Substitutions in a nanobody against a GST N-terminal domain-containing protein

The target is a GST N-terminal domain-containing protein from Gammaproteobacteria.

Target sequence: MKYTLYHMGHCPYCKKVIKHINKLQLDVSYKDLDIHEKLRTELKNGGGKVQVPCLLIEKKGQSAIWMYESQEIINYLS

Starting nanobody, numbered sequentially along the chain: QVQLQESGGGLVQPGGSLRLSCAASGFTIIDAYMSWVRQAPGKGLEVVSDIFDEDDLTYYADSVRGRFTISRDNAKNTLYLQMNSLKPEDTAVYYCAKLIWSGASSTIEYRGPGTQVTVSS

Modelled complex:
Amino acid sequence: MKYTLYHMGHCPYCKKVIKHINKLQLDVSYKDLDIHEKLRTELKNGGGKVQVPCLLIEKKGQSAIWMYESQEIINYLS
Amino acid sequence: QVQLQESGGGLVQPGGSLRLSCAASGFTIIDAYMSWVRQAPGKGLEVVSDIFDEDDLTYYADSVRGRFTISRDNAKNTLYLQMNSLKPEDTAVYYCAKLIWSGASSTIEYRGPGTQVTVSS
């Protein structure tokens, strides 16, 4: 199971998700939309919209899941 | 009626400190996405710091991190910005603002008239 969080440093809902990830010490890769403009296109093409936070969930042999909404992400990672 | 009123600006020497206050009415700041936003001469608006949620989740622009501290007094419905180690580039009008986050950006829902901060020797 591989987790990637699309986020922005300015986003309060992203901070809530990141705080939760750190509390659980989960192994999550971070993609900061403020640093790399191409990530906005990547997020739109993959998940369908430029909205943060978004958790990309990848498991071998399964289609990728692009999960939006901070509360849903927090509940999933509980 | 929503109102935001800033105070505490003024003229200060480099290295000095100021504390800005923002009295809010018409809503409860603990439930709000609150921010200090500044506009330097000839520049656009820059979000300096914000505070969100009852857990006091904060953000600071890189230019002020370690020098400025956002806080609030919920009993007084007042937002604060403690500004230490002030630099000439901190010269700006500082606005207290209530923000909304929409997808991948924030927008100002309400702001006050602002308070001038001038850092000069």

All structures and binding effects described here are computed predictions, and none has been measured.

Problem: What is the binding verdict on W101F, in the binder's CDR3?

Solution: Unfavorable, with weaker predicted binding. Trp101 lies against the target's Met8, His10, Cys11, Pro12, Tyr13 and Val52, whereas the variant cannot be placed reliably. The smaller ring probably covers this broad patch less well. The starting design remains the incumbent, the best so far, on which the next step builds.

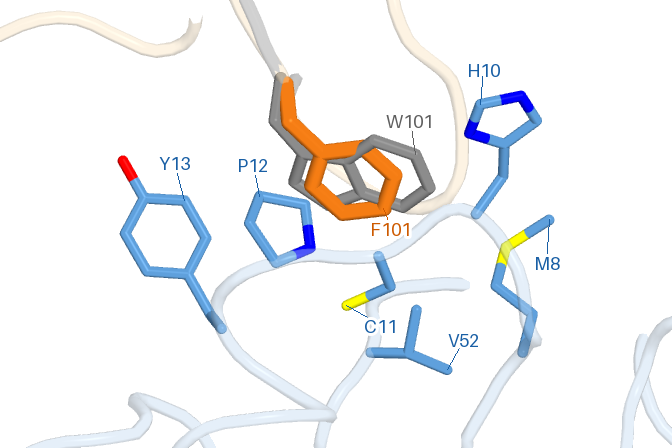
W101F beside target Met8, Tyr13 and Val52, with the old side chain gray, the new one orange and target residues blue. These views use one predicted model apiece and draw its polar contacts as dashes; the text goes by what most predictions agree on, which may be fewer bonds.

Problem: Consider L57G, in CDR2. Does it raise, lower or preserve binding?

Solution: It lowers predicted binding and is dropped. Leu57 rests against Lys16 on a target helix, and with glycine no dependable binding mode emerges. The long hydrocarbon stem of lysine likely benefits from a nonpolar neighbor.

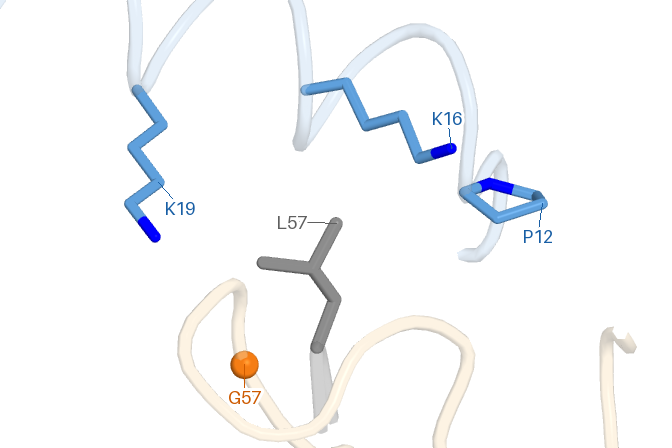
L57G with target Pro12, Lys16 and Lys19.

Problem: A colleague asks how the G103I variant compares with the incumbent. What is your opinion?

Solution: It is predicted to bind far more weakly and is discarded. Gly103 in CDR3 forms a backbone-to-backbone hydrogen bond with target Val52. The variant's placement is uncertain, but a branched side chain may obstruct that close approach.

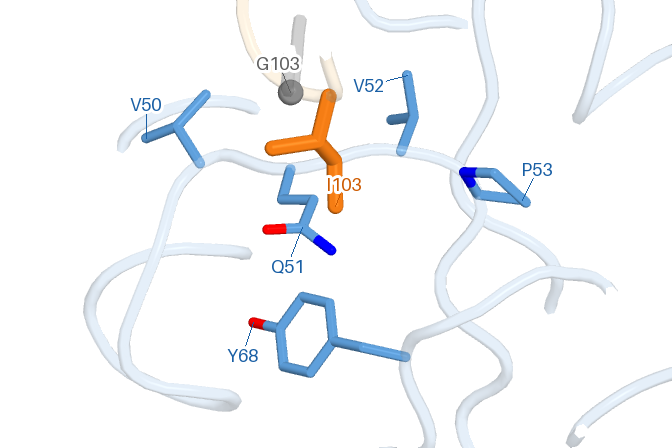
G103I laid onto the earlier design's pose, near target Val50, Gln51 and Val52.

Problem: What happens to binding when the binder carries L57F?

Solution: Predicted binding stays about level, so Leu57 remains. Phenylalanine extends the contact from target Lys16 to Lys15 and Lys19 as well. The position accepts a larger nonpolar group without evident benefit.

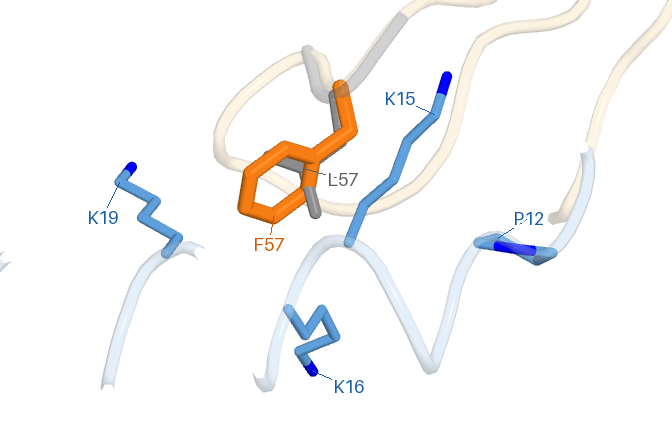
L57F with target Lys15, Lys16 and Lys19.

Problem: What is the verdict on D50N/Y59L/G103H?

Solution: Very unfavorable in the prediction, and the incumbent stands. Beforehand, Asp50 in CDR2 grazes target His10, Tyr59 leans on it, and Gly103 bonds to target Val52. The variant has no trustworthy placement. Losing the glycine again is a plausible cause, but this step cannot separate the three substitutions.

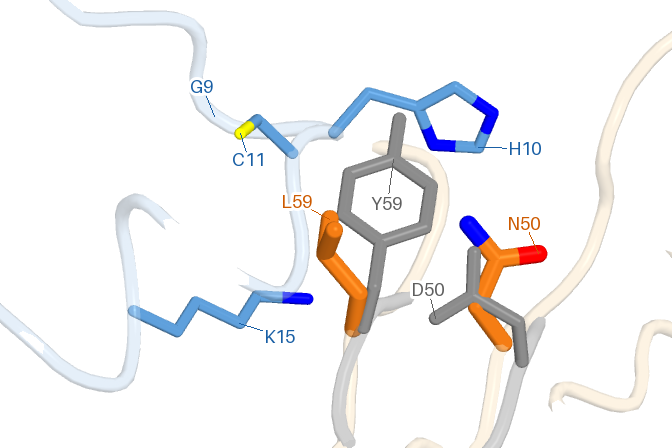
Y59L and D50N laid onto the earlier design's pose, near target His10 and Lys15.

Problem: Consider Y33W, in CDR1. Does it raise, lower or preserve binding?

Solution: It raises predicted binding and gives a new incumbent. Both rings sit against target Pro12, and the broader indole may suit the proline ring better. Elsewhere, binder Asp50 gains a hydrogen bond to target His10, Trp101 loses contact with that histidine, and binder Asp55 loses its salt bridge to target Lys19.

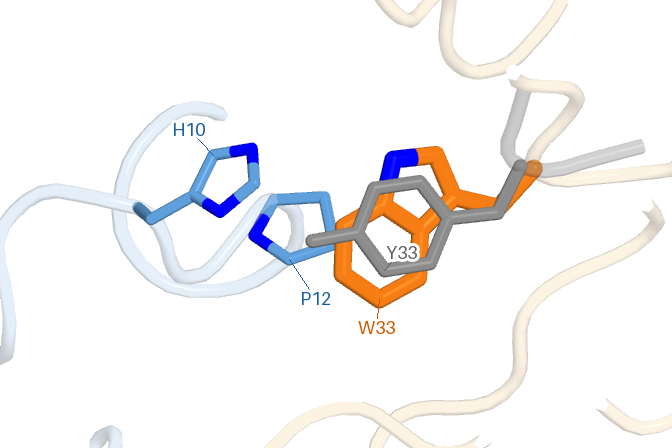
Y33W with target His10 and Pro12.

Problem: A colleague wonders where F52W/W101F stands against the incumbent. What would you say?

Solution: Its modelled binding is far weaker, so neither substitution is kept. At binder position 52, in CDR2, tryptophan retains phenylalanine's contacts with target Pro12, Tyr13 and Lys16. Phe101 also keeps its neighbors but lacks the ring NH that lets Trp101 hydrogen-bond to the backbone of target Val52. That loss may contribute, despite a new contact from Trp33 to target His10 and the return of the Asp55 salt bridge.

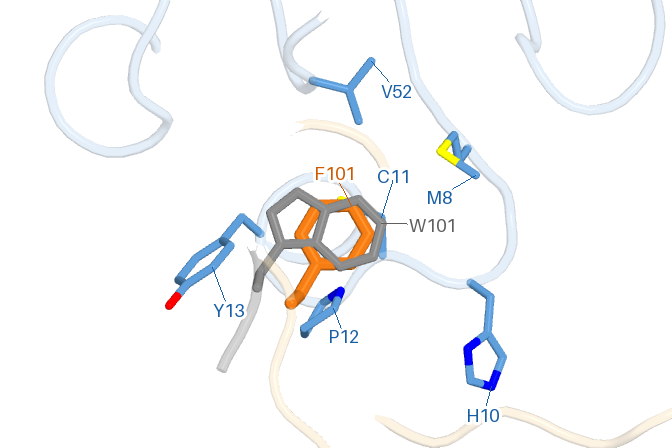
W101F with target Met8, Cys11, Pro12, Tyr13 and Val52.

Problem: What happens to binding with S102E/S106T, both in CDR3?

Solution: Predicted binding improves, and both join the incumbent. Position 102 has no lasting target contact before or after, while Thr106 only begins to brush target His10. Binder Trp33 now also rests on that histidine. These small differences do not clearly explain the gain.

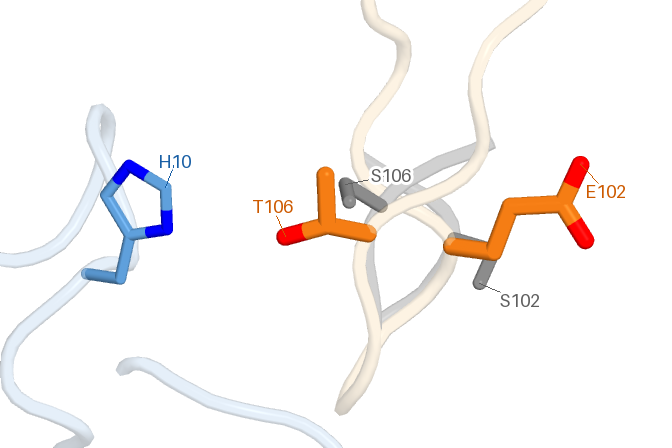
S106T and S102E with target His10.

Problem: What is the binding verdict on W33Q/D50L/L57W?

Solution: Much weaker predicted binding, so the incumbent stays. Trp33 covers target His10 and Pro12, and Asp50 touches and hydrogen-bonds to His10. The variant finds no convincing fit. Losing the ring, losing the bond or adding bulk at position 57 could each be responsible.

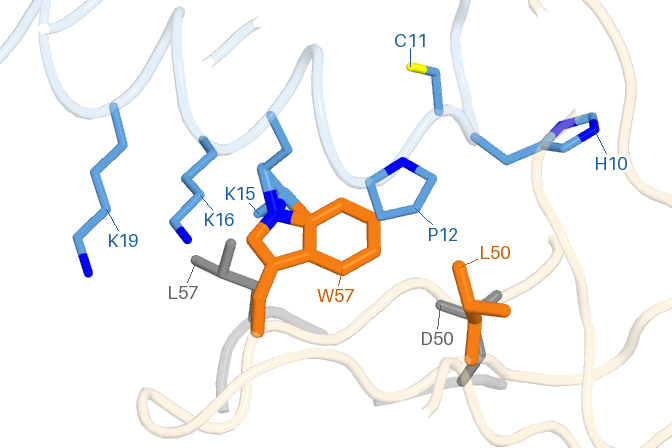
L57W and D50L with target His10, Pro12, Lys15 and Lys16.

Problem: Consider T58E, in CDR2. Does binding rise, fall or hold?

Solution: It roughly holds in the prediction, and Thr58 is retained. The backbone hydrogen bond from Thr58 to target Lys15 gives way to a glancing contact. Glutamate forms no salt bridge, which may be why the added charge brings no benefit.

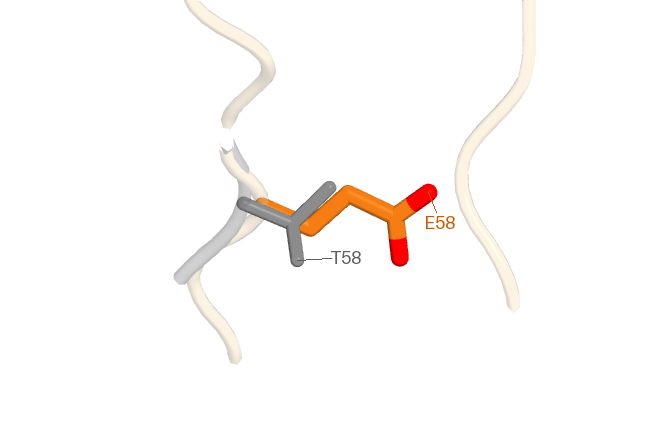
T58E, with no target residue close enough to be drawn.

Problem: A colleague would value your opinion on F52W alone. How does it compare with the incumbent?

Solution: It is expected to bind more weakly and is set aside. Trp52 keeps target Pro12 and Lys16 but loses Tyr13, and binder Leu57 comes away from Lys16. The larger ring seems to fit this helix less well than phenylalanine.

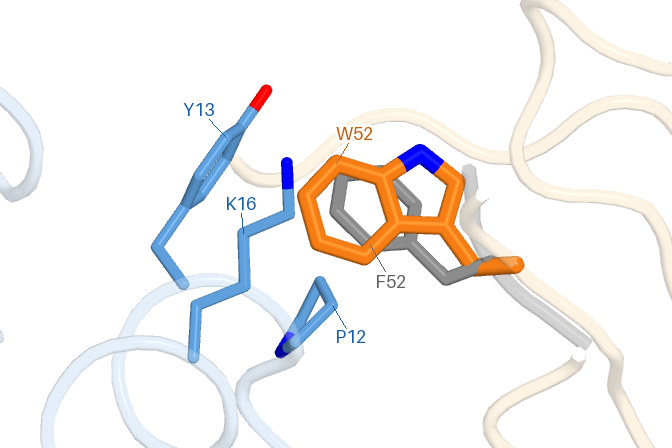
F52W with target Pro12, Tyr13 and Lys16.

Problem: What happens when the binder carries T58E/Y59S/T106H?

Solution: Computed binding stays about level, leaving the incumbent unchanged. Position 58 loses its hydrogen bond to target Lys15, while Ser59 gains one in place of tyrosine's contact with target His10. Binder residues 50 and 106 also leave His10. Gains and losses may cancel, or the histidine contacts may matter little.

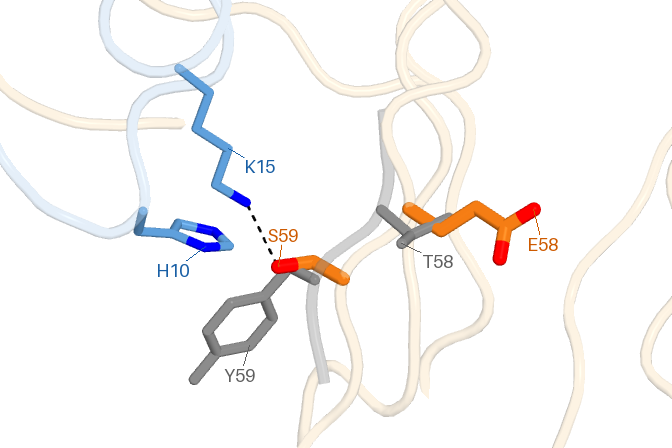
Y59S and T58E with target His10 and Lys15.

Problem: What is the verdict on L57I/Y59D/A104V?

Solution: Favorable, with stronger predicted binding, and all three are carried forward. Ile57 reaches target Lys15 as well as Lys16. Asp59 trades contact with target His10 for a salt bridge to Lys15. In CDR3, Val104 adds target Met8 to alanine's contact with Val50. Binder Trp33 and Asp50 let go of His10. Charge pairing and fuller nonpolar contact are both plausible benefits, but no substitution is isolated.

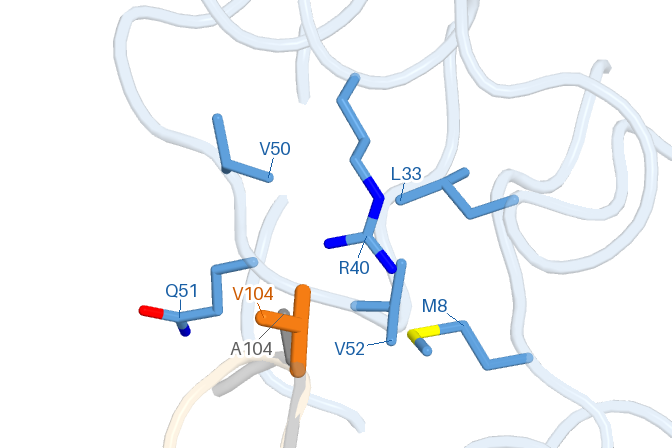
A104V with target Met8, Leu33, Val50 and Val52.

Problem: Consider F52V/G103F. Does it raise, lower or preserve binding?

Solution: It lowers predicted binding sharply and is rejected. Valine at binder position 52 still meets target Pro12 and Tyr13 but falls short of Lys16. Phe103 keeps the backbone bond to target Val52 and adds contact with Gln51. The cost may lie in the missing ring at 52, in strain from replacing glycine, or in both.

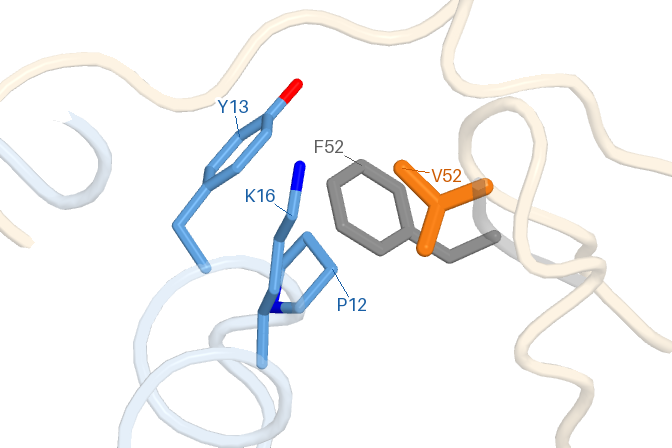
F52V with target Pro12, Tyr13 and Lys16.

Problem: A colleague asks how W33Y/I57L/D59Y fares against the incumbent. What is your view?

Solution: It is predicted to bind far more weakly, so these reversions are dropped. Tyr33 still meets target Pro12, and Leu57 still meets Lys15 and Lys16. Tyr59 gives up the Lys15 salt bridge for target His10, to which binder Asp50 bonds again. This is consistent with a valuable salt bridge, although the step also undoes the helpful Y33W.

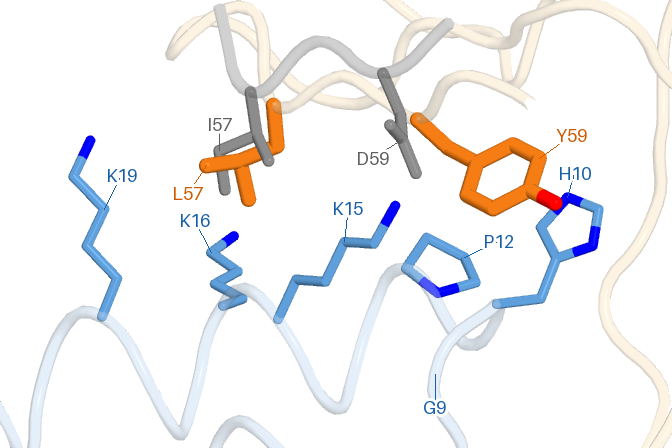
I57L and D59Y with target His10, Lys15 and Lys16.

Problem: What happens to binding with F52W/I57E?

Solution: Predicted binding deteriorates greatly, and the incumbent holds. Trp52 keeps only target Pro12, losing Tyr13 and Lys16. Glu57 forms a salt bridge with target Lys19 but abandons Lys15 and Lys16, and binder Asp53 no longer nestles against Lys16. The new charge pair apparently cannot repay these losses.

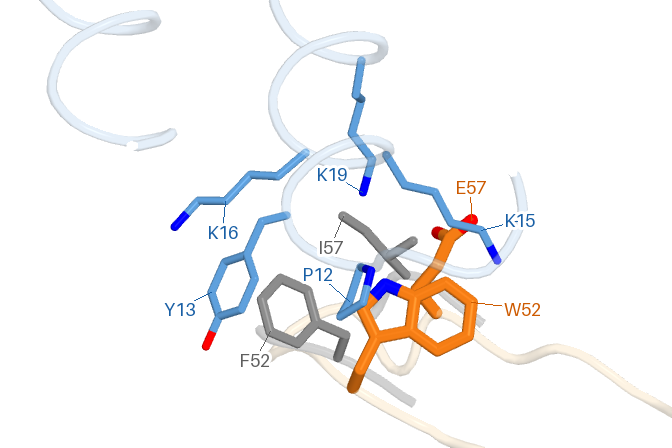
F52W and I57E with target Pro12, Tyr13, Lys16 and Lys19.

Problem: What is the binding verdict on I57R?

Solution: Strongly unfavorable in the prediction, so Ile57 stays. Isoleucine lies along target Lys15 and Lys16, whereas arginine merely skims Pro12. Binder Phe52 loses target Tyr13, and Asp53 loses both its packing and its salt bridge with Lys16. The lysine-rich helix probably repels the added positive charge.

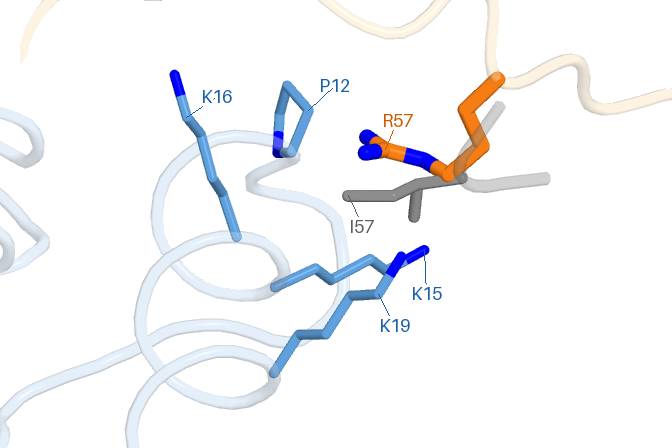
I57R with target Pro12, Lys15, Lys16 and Lys19.

The best design overall carries Y33W/L57I/Y59D/S102E/A104V/S106T. It is predicted to bind far better than the starting nanobody, and its interface is modelled with confidence.

Final sequence: QVQLQESGGGLVQPGGSLRLSCAASGFTIIDAWMSWVRQAPGKGLEVVSDIFDEDDITDYADSVRGRFTISRDNAKNTLYLQMNSLKPEDTAVYYCAKLIWEGVSTTIEYRGPGTQVTVSS

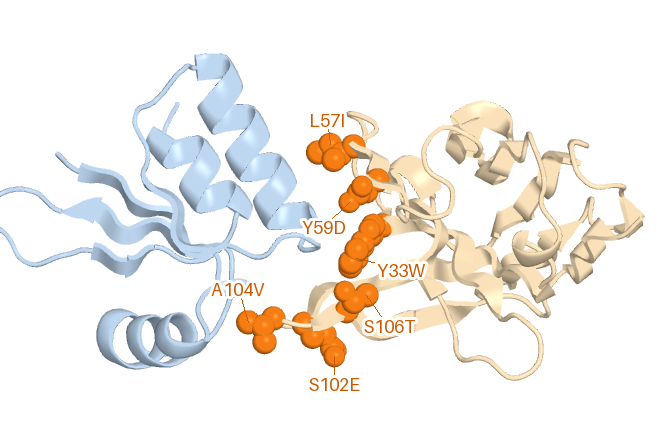
The final complex, with the target pale blue, the binder pale orange and side chains that differ from the start as orange spheres.

Against this target, the predictions favor aromatic rings of particular sizes around its Pro12: tryptophan at binder positions 33 and 101, and phenylalanine at 52. Trp101 and Gly103 also hydrogen-bond to the backbone of target Val52, while nonpolar Val104 meets target Met8 and Val50.

Along the target's Lys15 and Lys16, they favor a nonpolar side chain at binder position 57, flanked by Asp53 and Asp59 to pair with the charges. Ile57, Asp59 and Val104 are supported as a group, as are Glu102 and Thr106, whose role is unclear. Contacts with target His10 appear expendable.

The predictions argue against shrinking Trp101, enlarging Phe52, putting a bulky residue in place of Gly103, and placing glycine or a positive charge at position 57.